Engineer: The target is a short-chain dehydrogenase/reductase (SDR) from flowering plants, possibly just one domain: MEGQTISHAVANRCAVVTGANKGIGLGICRQLASNGIMVILTSRDEKNGLEAVRQLKESGLSNVVFHQLDVKDSVSISSLADFIKTQFGKLDILVKN

The starting binder is an antibody Fv, numbered sequentially along each chain: VH: EVQLVESGGGVVQPGRSLRLSCAASGFKFSYDDMHWVRQAPGRGLEWVAVIWYDGSKKHYVDSVKGRFTISRDNSKNTLYLQMNSLRAEDTAVYFCASLLYLAPFPGFYWGQGTLVTVSS VL: DIQMTQSPSSLSASVGDRVTITCRASQSIRNNVNWYQQKPGKAPNLLIFAASFLKSGVPSRFSGSGSGTEFTLTISSLQPEDFAAYYCLQDLSSPWTFGQGTRLEIK

This is the structural model for those sequences.
């Protein structure tokens, strides 16, 4: 029931999910993307993250992109922040996994 | 700056071969699936082929299966299209393109195209 | 194969007009639709991806909507640089297929 109804206020919204290449994080990405939210799937491991995005796209969820993130690295965090500002303008949702 | 530069087009007779190249720069080439798209003179766009970022899978439009081979060399940031047994209906401008869902750079970039003319 | 039927095939409009272009898929493709603009003699440029997401740098007068089988591209107030050809693309399954295009011309 919850998560089945999305108001028009979340349309074209942008979310970041940390540690999202597998498990609960990947599941959250799937739920957000299926509800029309642009998902930035992040992980430390670039190859595993890119594969996770590919799996989502193959299942028909085209509103997902990958960005590398190491939450312990301030340069990595700044790189993600610049990416979001440049490409999407703002971040609407942050899911820390 | 993102750049995609195609080369290798030309005029050839039916049944001959050409190899197209696409040199990529300004983005992480090895993170993105690459495509060839063609456009016959005065006509619309036709998707031709895709190769996955790591080269592990390839797909083709039916009209070119068995004749065209897409490939990539990630160490050289280069995409290729080997076109064998060319036919008059293969006459088109060939674009390489990146549909960047898998990379940090936004958007989909196209090269300028290279013209292939197949005529007797 | 998924067919993409684009309409109209051509249309004439004036600067300042609101224009809509429609693509219909032969089967559900969820939100796997991209919209491209192509000016004469140039490569196509992406405008909209995933049916409704505007590519960075594309003017906000462009918008996309739809899901399933019917999708629209809207230009809210035409500018002189918007007279071009427009294409939709489905990217759910191979072979990926374009609509046949819409030529938008100055009236």
């Amino acid at each position: 029931m919850e998560g089945q109804t999305i108001s028009h206020a979340v349309a074209n919204r942008c979310a970041v999910v940390t540690g999202a290449n597998k498990g609960i994080g990947l599941g959250i990405c799937r739920q957000l993307a299926s509800n029309g939210i642009m998902v930035i799937l992040t992980s430390r491991d670039e190859k595993n993250g890119l594969e996770a995005v590919r799996q989502l796209k193959e299942s028909g969820l085209s509103n997902v992109v990958f960005h590398q993130l190491d939450v312990k690295d301030s340069v990595s965090i700044s790189s993600l922040a610049d990416f979001i500002k440049t490409q999407f303008g703002k971040l609407d949702i942050l899911v820390k996994n | 700056e993102v750049q995609l530069v195609e080369s290798g087009g030309g005029v050839v007779q039916p049944g001959r071969s050409l190899r197209l190249s696409c040199a990529a720069s300004g983005f992480k080439f090895s993170y993105d699936d690459m495509h060839w798209v063609r456009q016959a003179p005065g006509r619309g766009l036709e998707w031709v082929a895709v190769i996955w970022y790591d080269g592990s899978k390839k797909h083709y439009v039916d009209s070119v299966k068995g004749r065209f081979t897409i490939s990539r060399d990630n160490s050289k940031n280069t995409l290729y299209l080997q076109m064998n047994s060319l036919r008059a209906e293969d006459t088109a401008v060939y674009f390489c393109a990146s549909l960047l869902y898998l990379a940090p750079f936004p958007g989909f970039y196209w090269g300028q195209g290279t013209l292939v003319t197949v005529s007797s | 194969d998924i067919q993409m039927t684009q309409s109209p095939s051509s249309l004439s409009a004036s600067v300042g007009d609101r224009v809509t272009i429609t693509c219909r898929a032969s089967q559900s493709i969820r939100n796997n639709v991209n919209w491209y603009q192509q000016k004469p003699g140039k490569a196509p440029n992406l405008l909209i991806f995933a049916a409704s997401f505007l590519k960075s740098g594309v003017p906000s007068r462009f918008s996309g909507s739809g899901s399933g089988t019917e999708f629209t591209l809207t230009i809210s107030s035409l500018q002189p640089e918007d007279f071009a050809a427009y294409y939709c693309l489905q990217d759910l399954s191979s072979p990926w297929t374009f609509g046949q295009g819409t030529r938008l011309e100055i009236k």

How does it sit?

Analyst: Every structure and outcome here is a model's prediction, not a measurement. The heavy chain lies along a target helix, where heavy-chain Lys28 pairs with Glu46, Asp33 pairs with Arg54, and Tyr53 hydrogen-bonds to Glu51. The light chain covers the target's Gly60 to Asn63 loop and Met38 on a strand. This design is the first reference.

Engineer: The first trial is heavy-chain D33K with light-chain S52K. Asp33 pairs with target Arg54, and Ser52 grazes Asn12. Is predicted binding up, down or flat?

Analyst: Down, with no reliable pose. Lysine facing Arg54 would turn attraction into repulsion, though either edit could contribute.

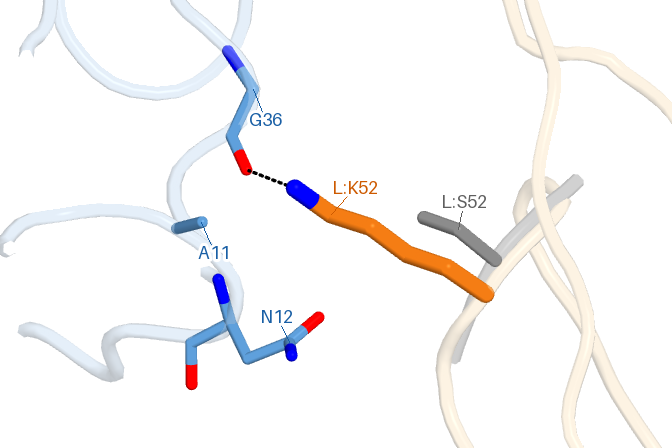
Light-chain S52K near target Asn12 and Gly36, with the old side chain gray, the new one orange and target residues blue. In every panel, a dashed line is a polar contact in that particular model; the text follows the consensus of the predictions, so the two can differ.

Engineer: Next, heavy-chain K28T and light-chain N31F. Lys28 pairs with target Glu46, and Asn31 hydrogen-bonds to Ser62 and Asn63. True or false: predicted binding strengthens?

Analyst: False; it is essentially unchanged, so the reference stays. Thr28 loses the salt bridge, while light-chain Asn32 and the backbone of Phe31 bond to target Ser62, perhaps compensating.

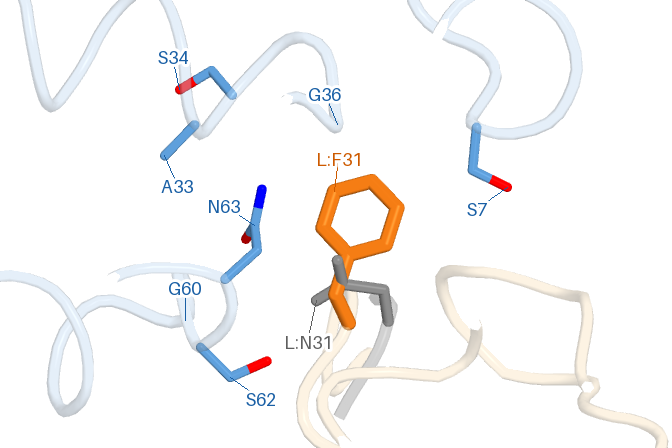
Light-chain N31F beside target Ser34, Gly60, Ser62 and Asn63.

Engineer: Heavy-chain Y31I and Y101S, with light-chain S52N? In CDR-H1, Tyr31 bonds to target Glu46 and touches Leu50. In CDR-H3, Tyr101 rests on Lys57 and Ser62, while Ser52 skims Asn12. Good or bad for predicted binding?

Analyst: Very bad, and the pose is uncertain. Removing both rings may leave too little surface against the target.

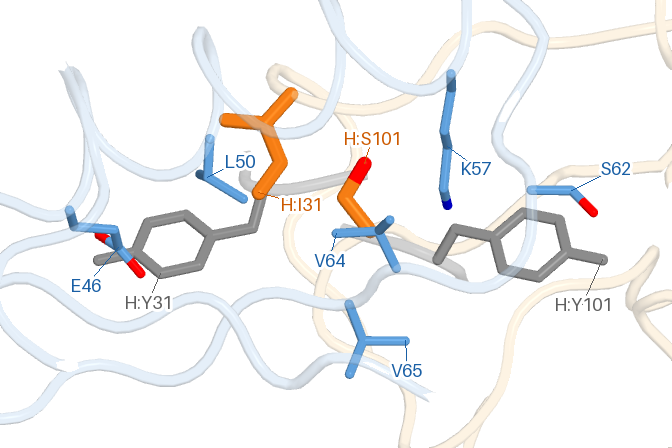
Heavy-chain Y101S and Y31I with target Glu46, Leu50, Lys57 and Ser62.

Engineer: Those same tyrosines now take heavy-chain Y31F and Y101D, alongside light-chain F53R. Phe53, in CDR-L2, covers target Asn12, Met38 and Asn63. Which way does the prediction move?

Analyst: Sharply down, without a dependable pose. Charges replace two packing rings, and burying them is probably costly.

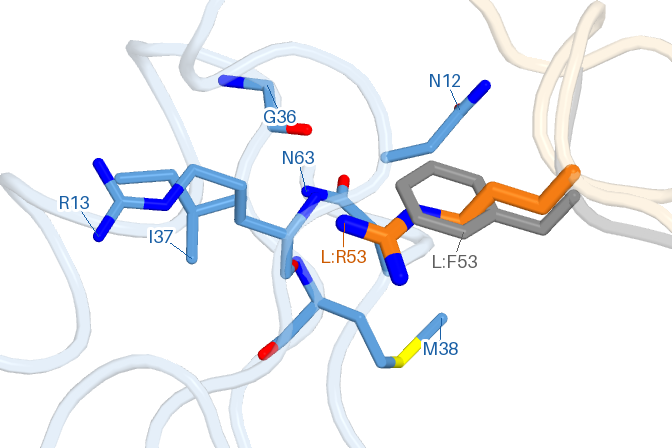
Light-chain F53R, laid onto the earlier pose, near target Asn12, Met38 and Asn63.

Engineer: Take light-chain F49Y, S52N and F53S. Framework Phe49 joins Phe53 against target Met38, with Ser52 at the edge by Asn12. True or false: modelled binding improves?

Analyst: False; it weakens. None of the new residues holds a steady contact. Heavy-chain Tyr53 reaches target Leu50, but heavy-chain Asp54 nears the like-charged Glu51, and the bonds from heavy-chain Lys28 and light-chain Asn31 disappear. Met38 seems to prefer nonpolar cover.

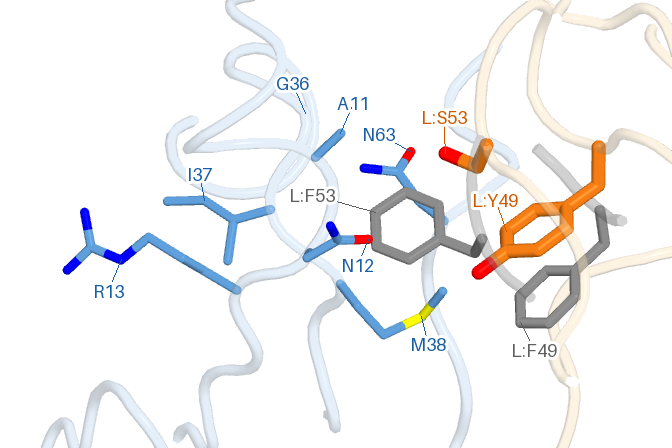
Light-chain F53S and F49Y around target Asn12, Met38 and Asn63.

Engineer: What about heavy-chain L102V and P106A with light-chain N32D? Leu102 sits against target Leu50 and Val53, Pro106 has no lasting contact, and Asn32 brushes Gly60 and Ser62. Good or bad in the model?

Analyst: Very bad, with no trustworthy pose. Valine may fall short of the hydrophobic patch, or losing proline may loosen CDR-H3.

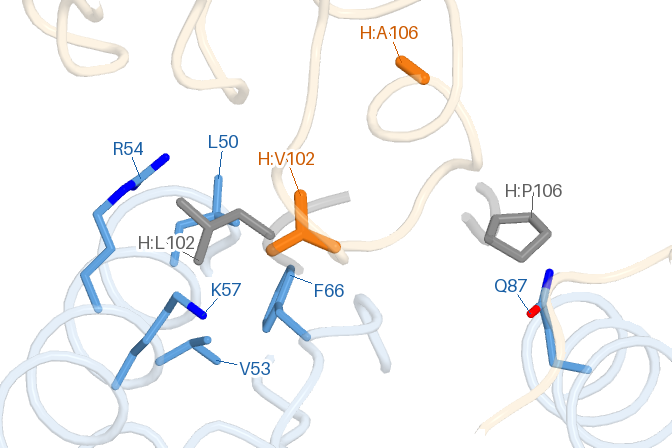
Heavy-chain L102V and P106A with target Leu50, Val53, Arg54 and Gln87.

Engineer: Then light-chain N31A, F49V and S56R. Asn31 bonds to target Ser62 and Asn63, Phe49 contacts Met38, and Ser56 bonds to the Thr86 backbone and touches Gln87. Up, down or flat for expected binding?

Analyst: Far down, and no pose is convincing. Separate light-chain footholds change together, so the cause is unresolved.

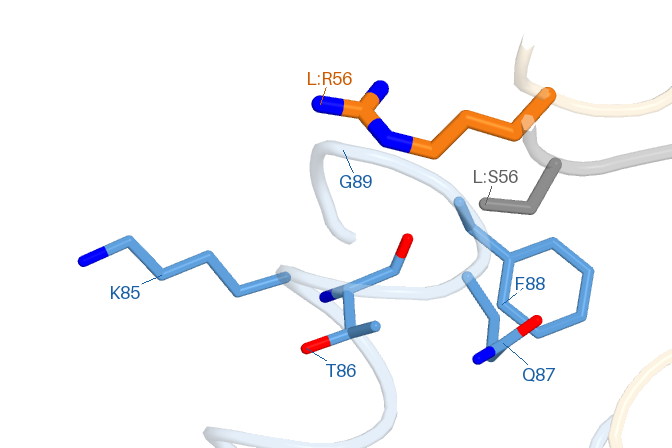
Light-chain S56R near target Lys85, Thr86 and Gln87.

Engineer: Consider heavy-chain D33G and P104S with light-chain R30G. Asp33 pairs with target Arg54, Pro104 grazes Phe83 and Gln87, and Arg30 bonds to the Ser59 backbone and touches Gly60. True or false: predicted binding tightens?

Analyst: False; it is much weaker, with the pose in doubt. Glycine cannot pair with Arg54, and all three edits could make the loops floppier.

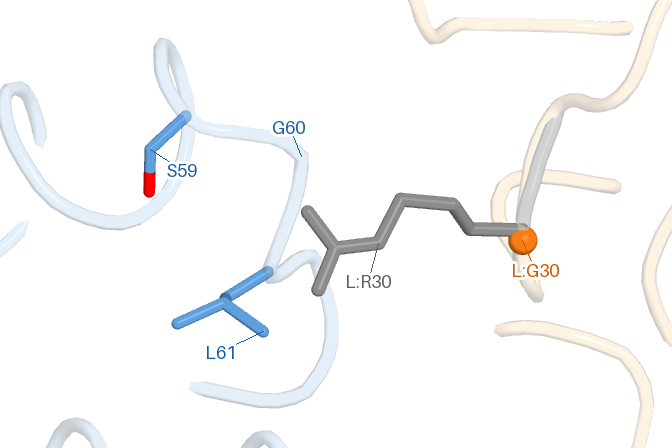
Light-chain R30G, laid onto the earlier pose, beside target Ser59, Gly60 and Leu61.

Engineer: Heavy-chain K28R and L102D, plus light-chain L92M? Lys28 pairs with target Glu46, Leu102 covers Leu50 and Val53, and Leu92 just reaches Gly60. Good or bad, as computed?

Analyst: Bad, and it has no clear pose. Two edits are conservative, so aspartate on a hydrophobic patch is the likeliest cause.

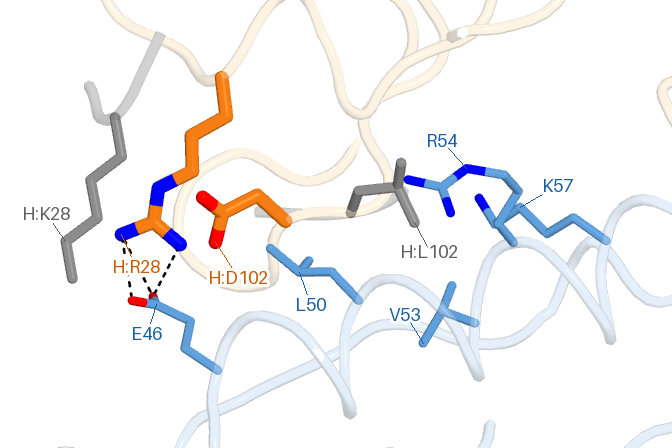
Heavy-chain L102D and K28R along target Glu46, Leu50, Val53 and Arg54.

Engineer: Now heavy-chain D33E and W52G with light-chain F53M. Asp33 and Trp52 both meet target Arg54, and Phe53 lies over Asn12, Met38 and Asn63. Does predicted binding rise, fall or hold?

Analyst: It falls steeply, with no settled pose. Glutamate keeps the charge but is longer, and glycine leaves a gap, so the fit around Arg54 may suffer.

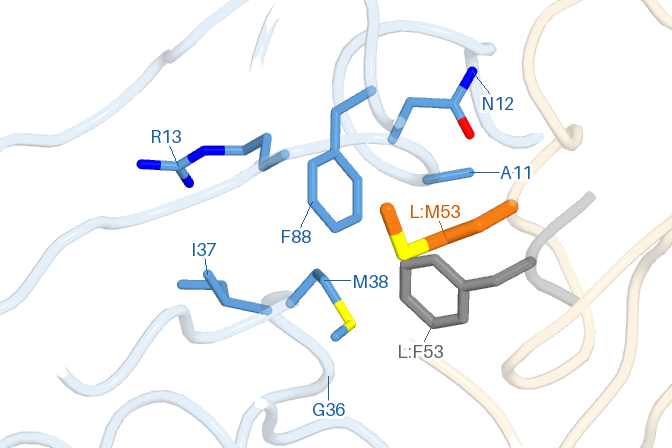
Light-chain F53M near target Asn12, Ile37 and Met38.

Engineer: Light-chain N32W and F49P replace a slight contact with target Gly60 and Ser62, and a ring against Met38. True or false: expected binding strengthens?

Analyst: False; it drops greatly and the placement is unreliable. Tryptophan may crowd the target loop, and proline may distort the framework.

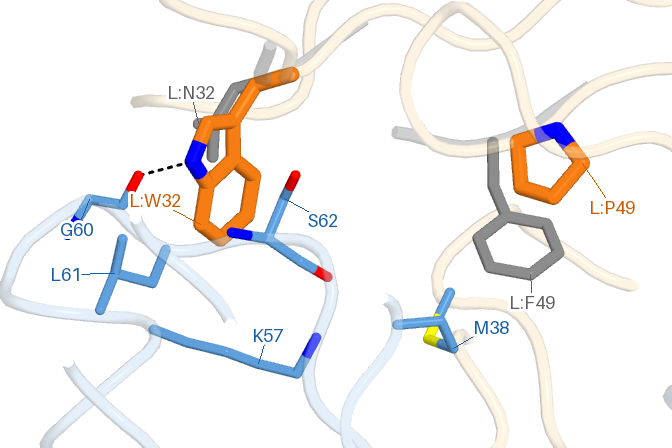
Light-chain N32W and F49P with target Met38, Gly60 and Ser62.

Engineer: Heavy-chain W52R comes with light-chain N31K. Trp52 lies against target Arg54, and Asn31 bonds to Ser62 and Asn63. Good or bad for modelled binding?

Analyst: Neither, so the reference stands. Arg52 forms salt bridges with target Glu51 and Glu58, while Lys31 only skims Ser62. Heavy-chain Tyr101 trades Lys57 for Val65, and light-chain Phe53 leaves Asn63. Gains and losses plausibly cancel.

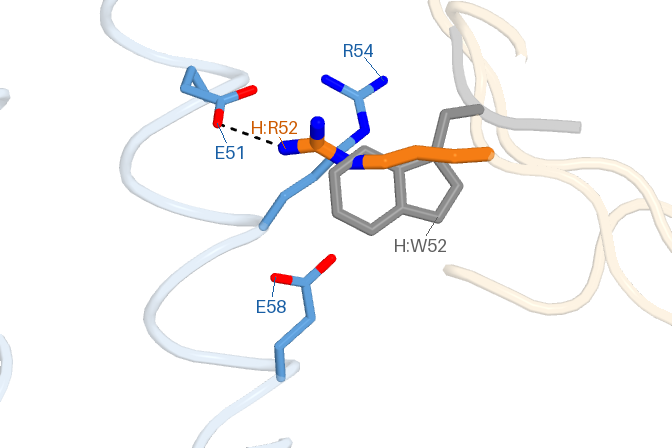
Heavy-chain W52R among target Glu51, Arg54 and Glu58.

Engineer: Next come heavy-chain D33F and light-chain R30L and S56T. Asp33 pairs with target Arg54, while Arg30 and Ser56 bond to the backbones of Ser59 and Thr86. Up, down or flat in the prediction?

Analyst: Far down, with no credible pose. Every replacement of Asp33 so far accompanies a decline, which suggests that its charge and length matter, though it never changes alone.

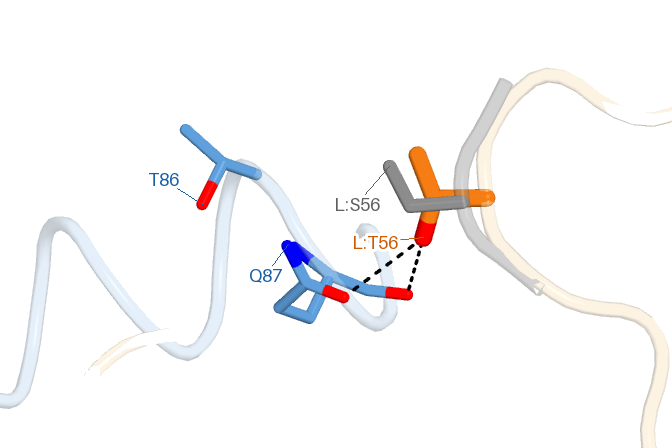
Light-chain S56T beside target Thr86 and Gln87.

Engineer: Heavy-chain Y31L with light-chain N31F? Tyr31 meets target Glu46 and Leu50, and Asn31 bonds to Ser62 and Asn63. True or false: predicted binding improves?

Analyst: True, and this becomes the reference. Leu31 nestles against target Lys47 and Leu50. Phe31 contacts Ser34 and Leu61, and its backbone bonds to Gly60 and Ser62. Light-chain Arg30 gains Leu61 and Asn32 bonds to Ser62, though Ser56 lets go of Thr86 and Gln87. Closer nonpolar packing may explain it, but neither edit is isolated.

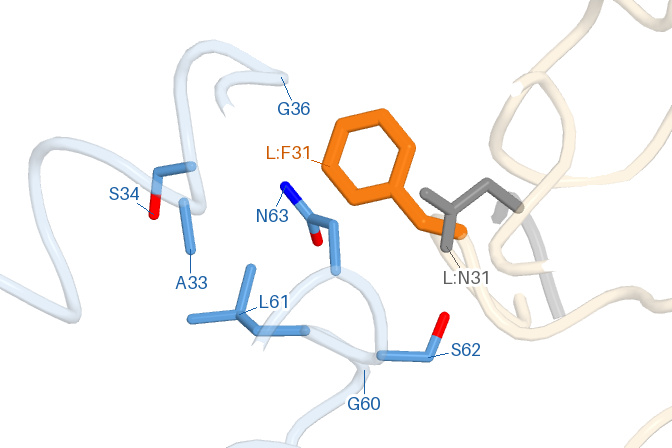
Light-chain N31F among target Ser34, Gly60, Leu61 and Ser62.

Engineer: From there, heavy-chain L31D with light-chain F31N and L92Y. Leu31 touches target Lys47 and Leu50, Phe31 holds Ser34 and the Gly60 to Ser62 stretch, and Leu92 now rests on Glu58. Good or bad for computed binding?

Analyst: Very bad, leaving no firm pose. Asparagine only restores the starting residue, so suspicion falls on aspartate near target Leu50 and Glu46, or on the bulkier tyrosine.

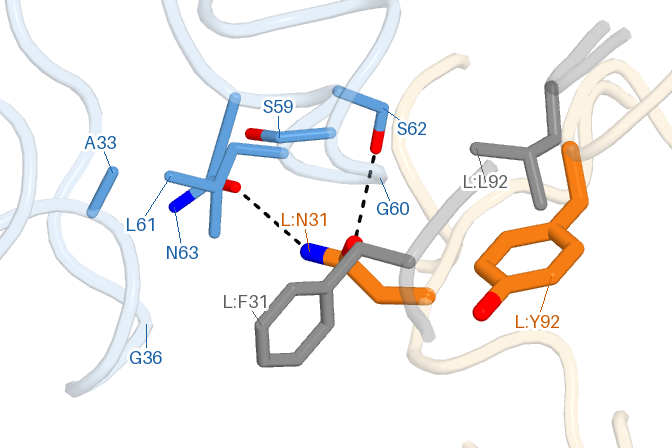
Light-chain F31N and L92Y near target Ser59, Gly60, Leu61 and Ser62.

Engineer: Heavy-chain F105L with light-chain R30G and F31N? Phe105 grazes target Phe83 and Gln87. Arg30 bonds to Ser34 and the Ser59 backbone and touches Gly60 and Leu61, and Phe31 holds the same loop. Is predicted binding up, down or flat?

Analyst: Up, making this the reference. Leu105 settles against target Phe83 and Gln87. Gly30 only brushes Gly60, while Asn31 bonds to Gly60, Ser62 and Asn63 through its backbone and side chain. Light-chain Asn32 loses its bonds to Ser62, and heavy-chain Leu31 gains Glu46. Leucine may fit better than the ring, and glycine may let CDR-L1 adjust, but the credit is shared.

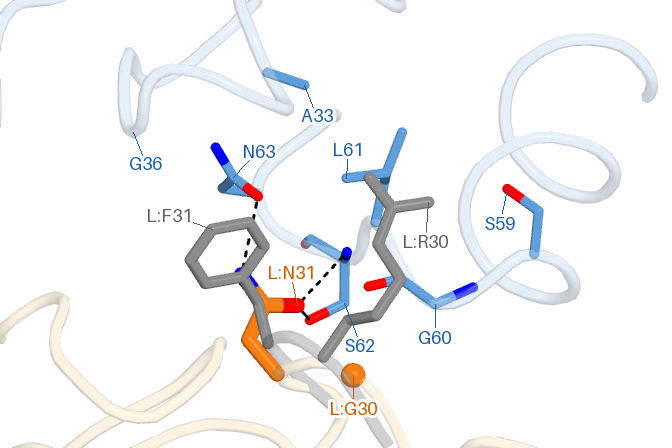
Light-chain F31N and R30G beside target Gly60, Ser62 and Asn63.

Engineer: Take heavy-chain L105P with light-chain F53W and P95L. Leu105 contacts target Phe83 and Gln87, Phe53 covers Met38 and Asn63, and Pro95 makes no steady contact. True or false: modelled binding strengthens?

Analyst: False; it weakens and the pose shifts. Pro105 only just reaches Gln87, Trp53 touches Asn12 and Met38, and Leu95 stays clear. Heavy-chain Tyr101 picks up Leu50 and Val53, and Lys28 takes over packing on Glu46 from Leu31. Losing the Phe83 contact may contribute.

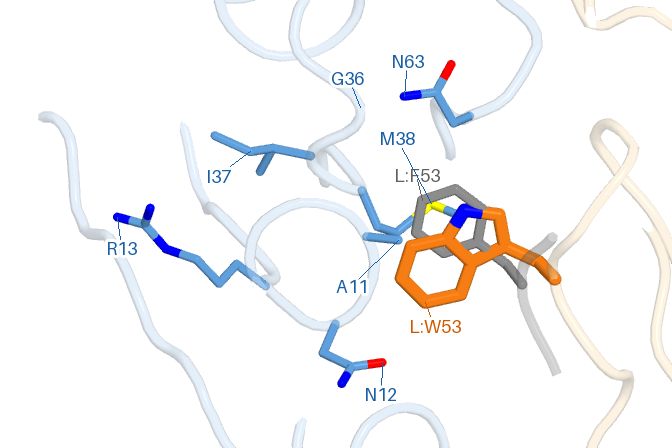
Light-chain F53W near target Asn12, Met38 and Asn63.

Engineer: Which design is best overall, and what does this target want?

Analyst: The best carries heavy-chain Y31L and F105L and light-chain R30G, with light-chain Asn31 restored. It is predicted to bind far better than the start, with a confident interface: VH: EVQLVESGGGVVQPGRSLRLSCAASGFKFSLDDMHWVRQAPGRGLEWVAVIWYDGSKKHYVDSVKGRFTISRDNSKNTLYLQMNSLRAEDTAVYFCASLLYLAPLPGFYWGQGTLVTVSS VL: DIQMTQSPSSLSASVGDRVTITCRASQSIGNNVNWYQQKPGKAPNLLIFAASFLKSGVPSRFSGSGSGTEFTLTISSLQPEDFAAYYCLQDLSSPWTFGQGTRLEIK

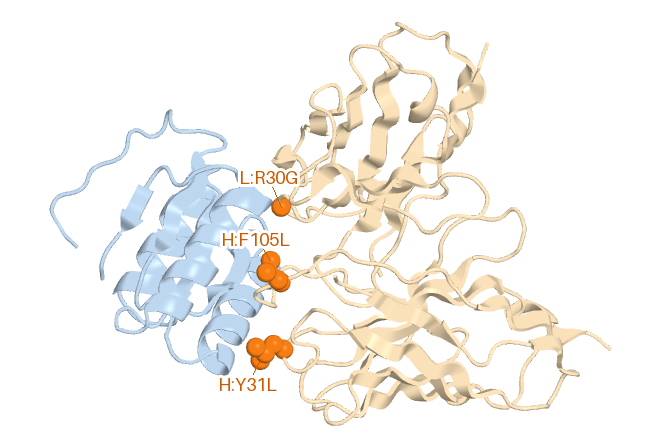
The final complex, target pale blue and binder pale orange, with side chains that differ from the start as orange spheres.

Analyst: Since edits always come in groups, each preference is an inference. On the heavy chain, the predictions favor Asp33 and Trp52 at target Arg54, with Lys28 at Glu46 and Tyr53 at Glu51. They favor leucines at 31 against Leu50, at 102 against Val53, and at 105 against Phe83 and Gln87, plus Tyr101 on Val65.

On the light chain, they favor Phe49 and Phe53 over target Met38, and Ser56 at Thr86. Position 31 bonds to the Gly60 to Asn63 loop, where asparagine suits the final design and phenylalanine is tolerated. Arginine at 30 appears dispensable. The predictions argue against replacing heavy-chain Asp33, putting aspartate at heavy-chain 31, 101 or 102, or stripping the nonpolar cover from Met38.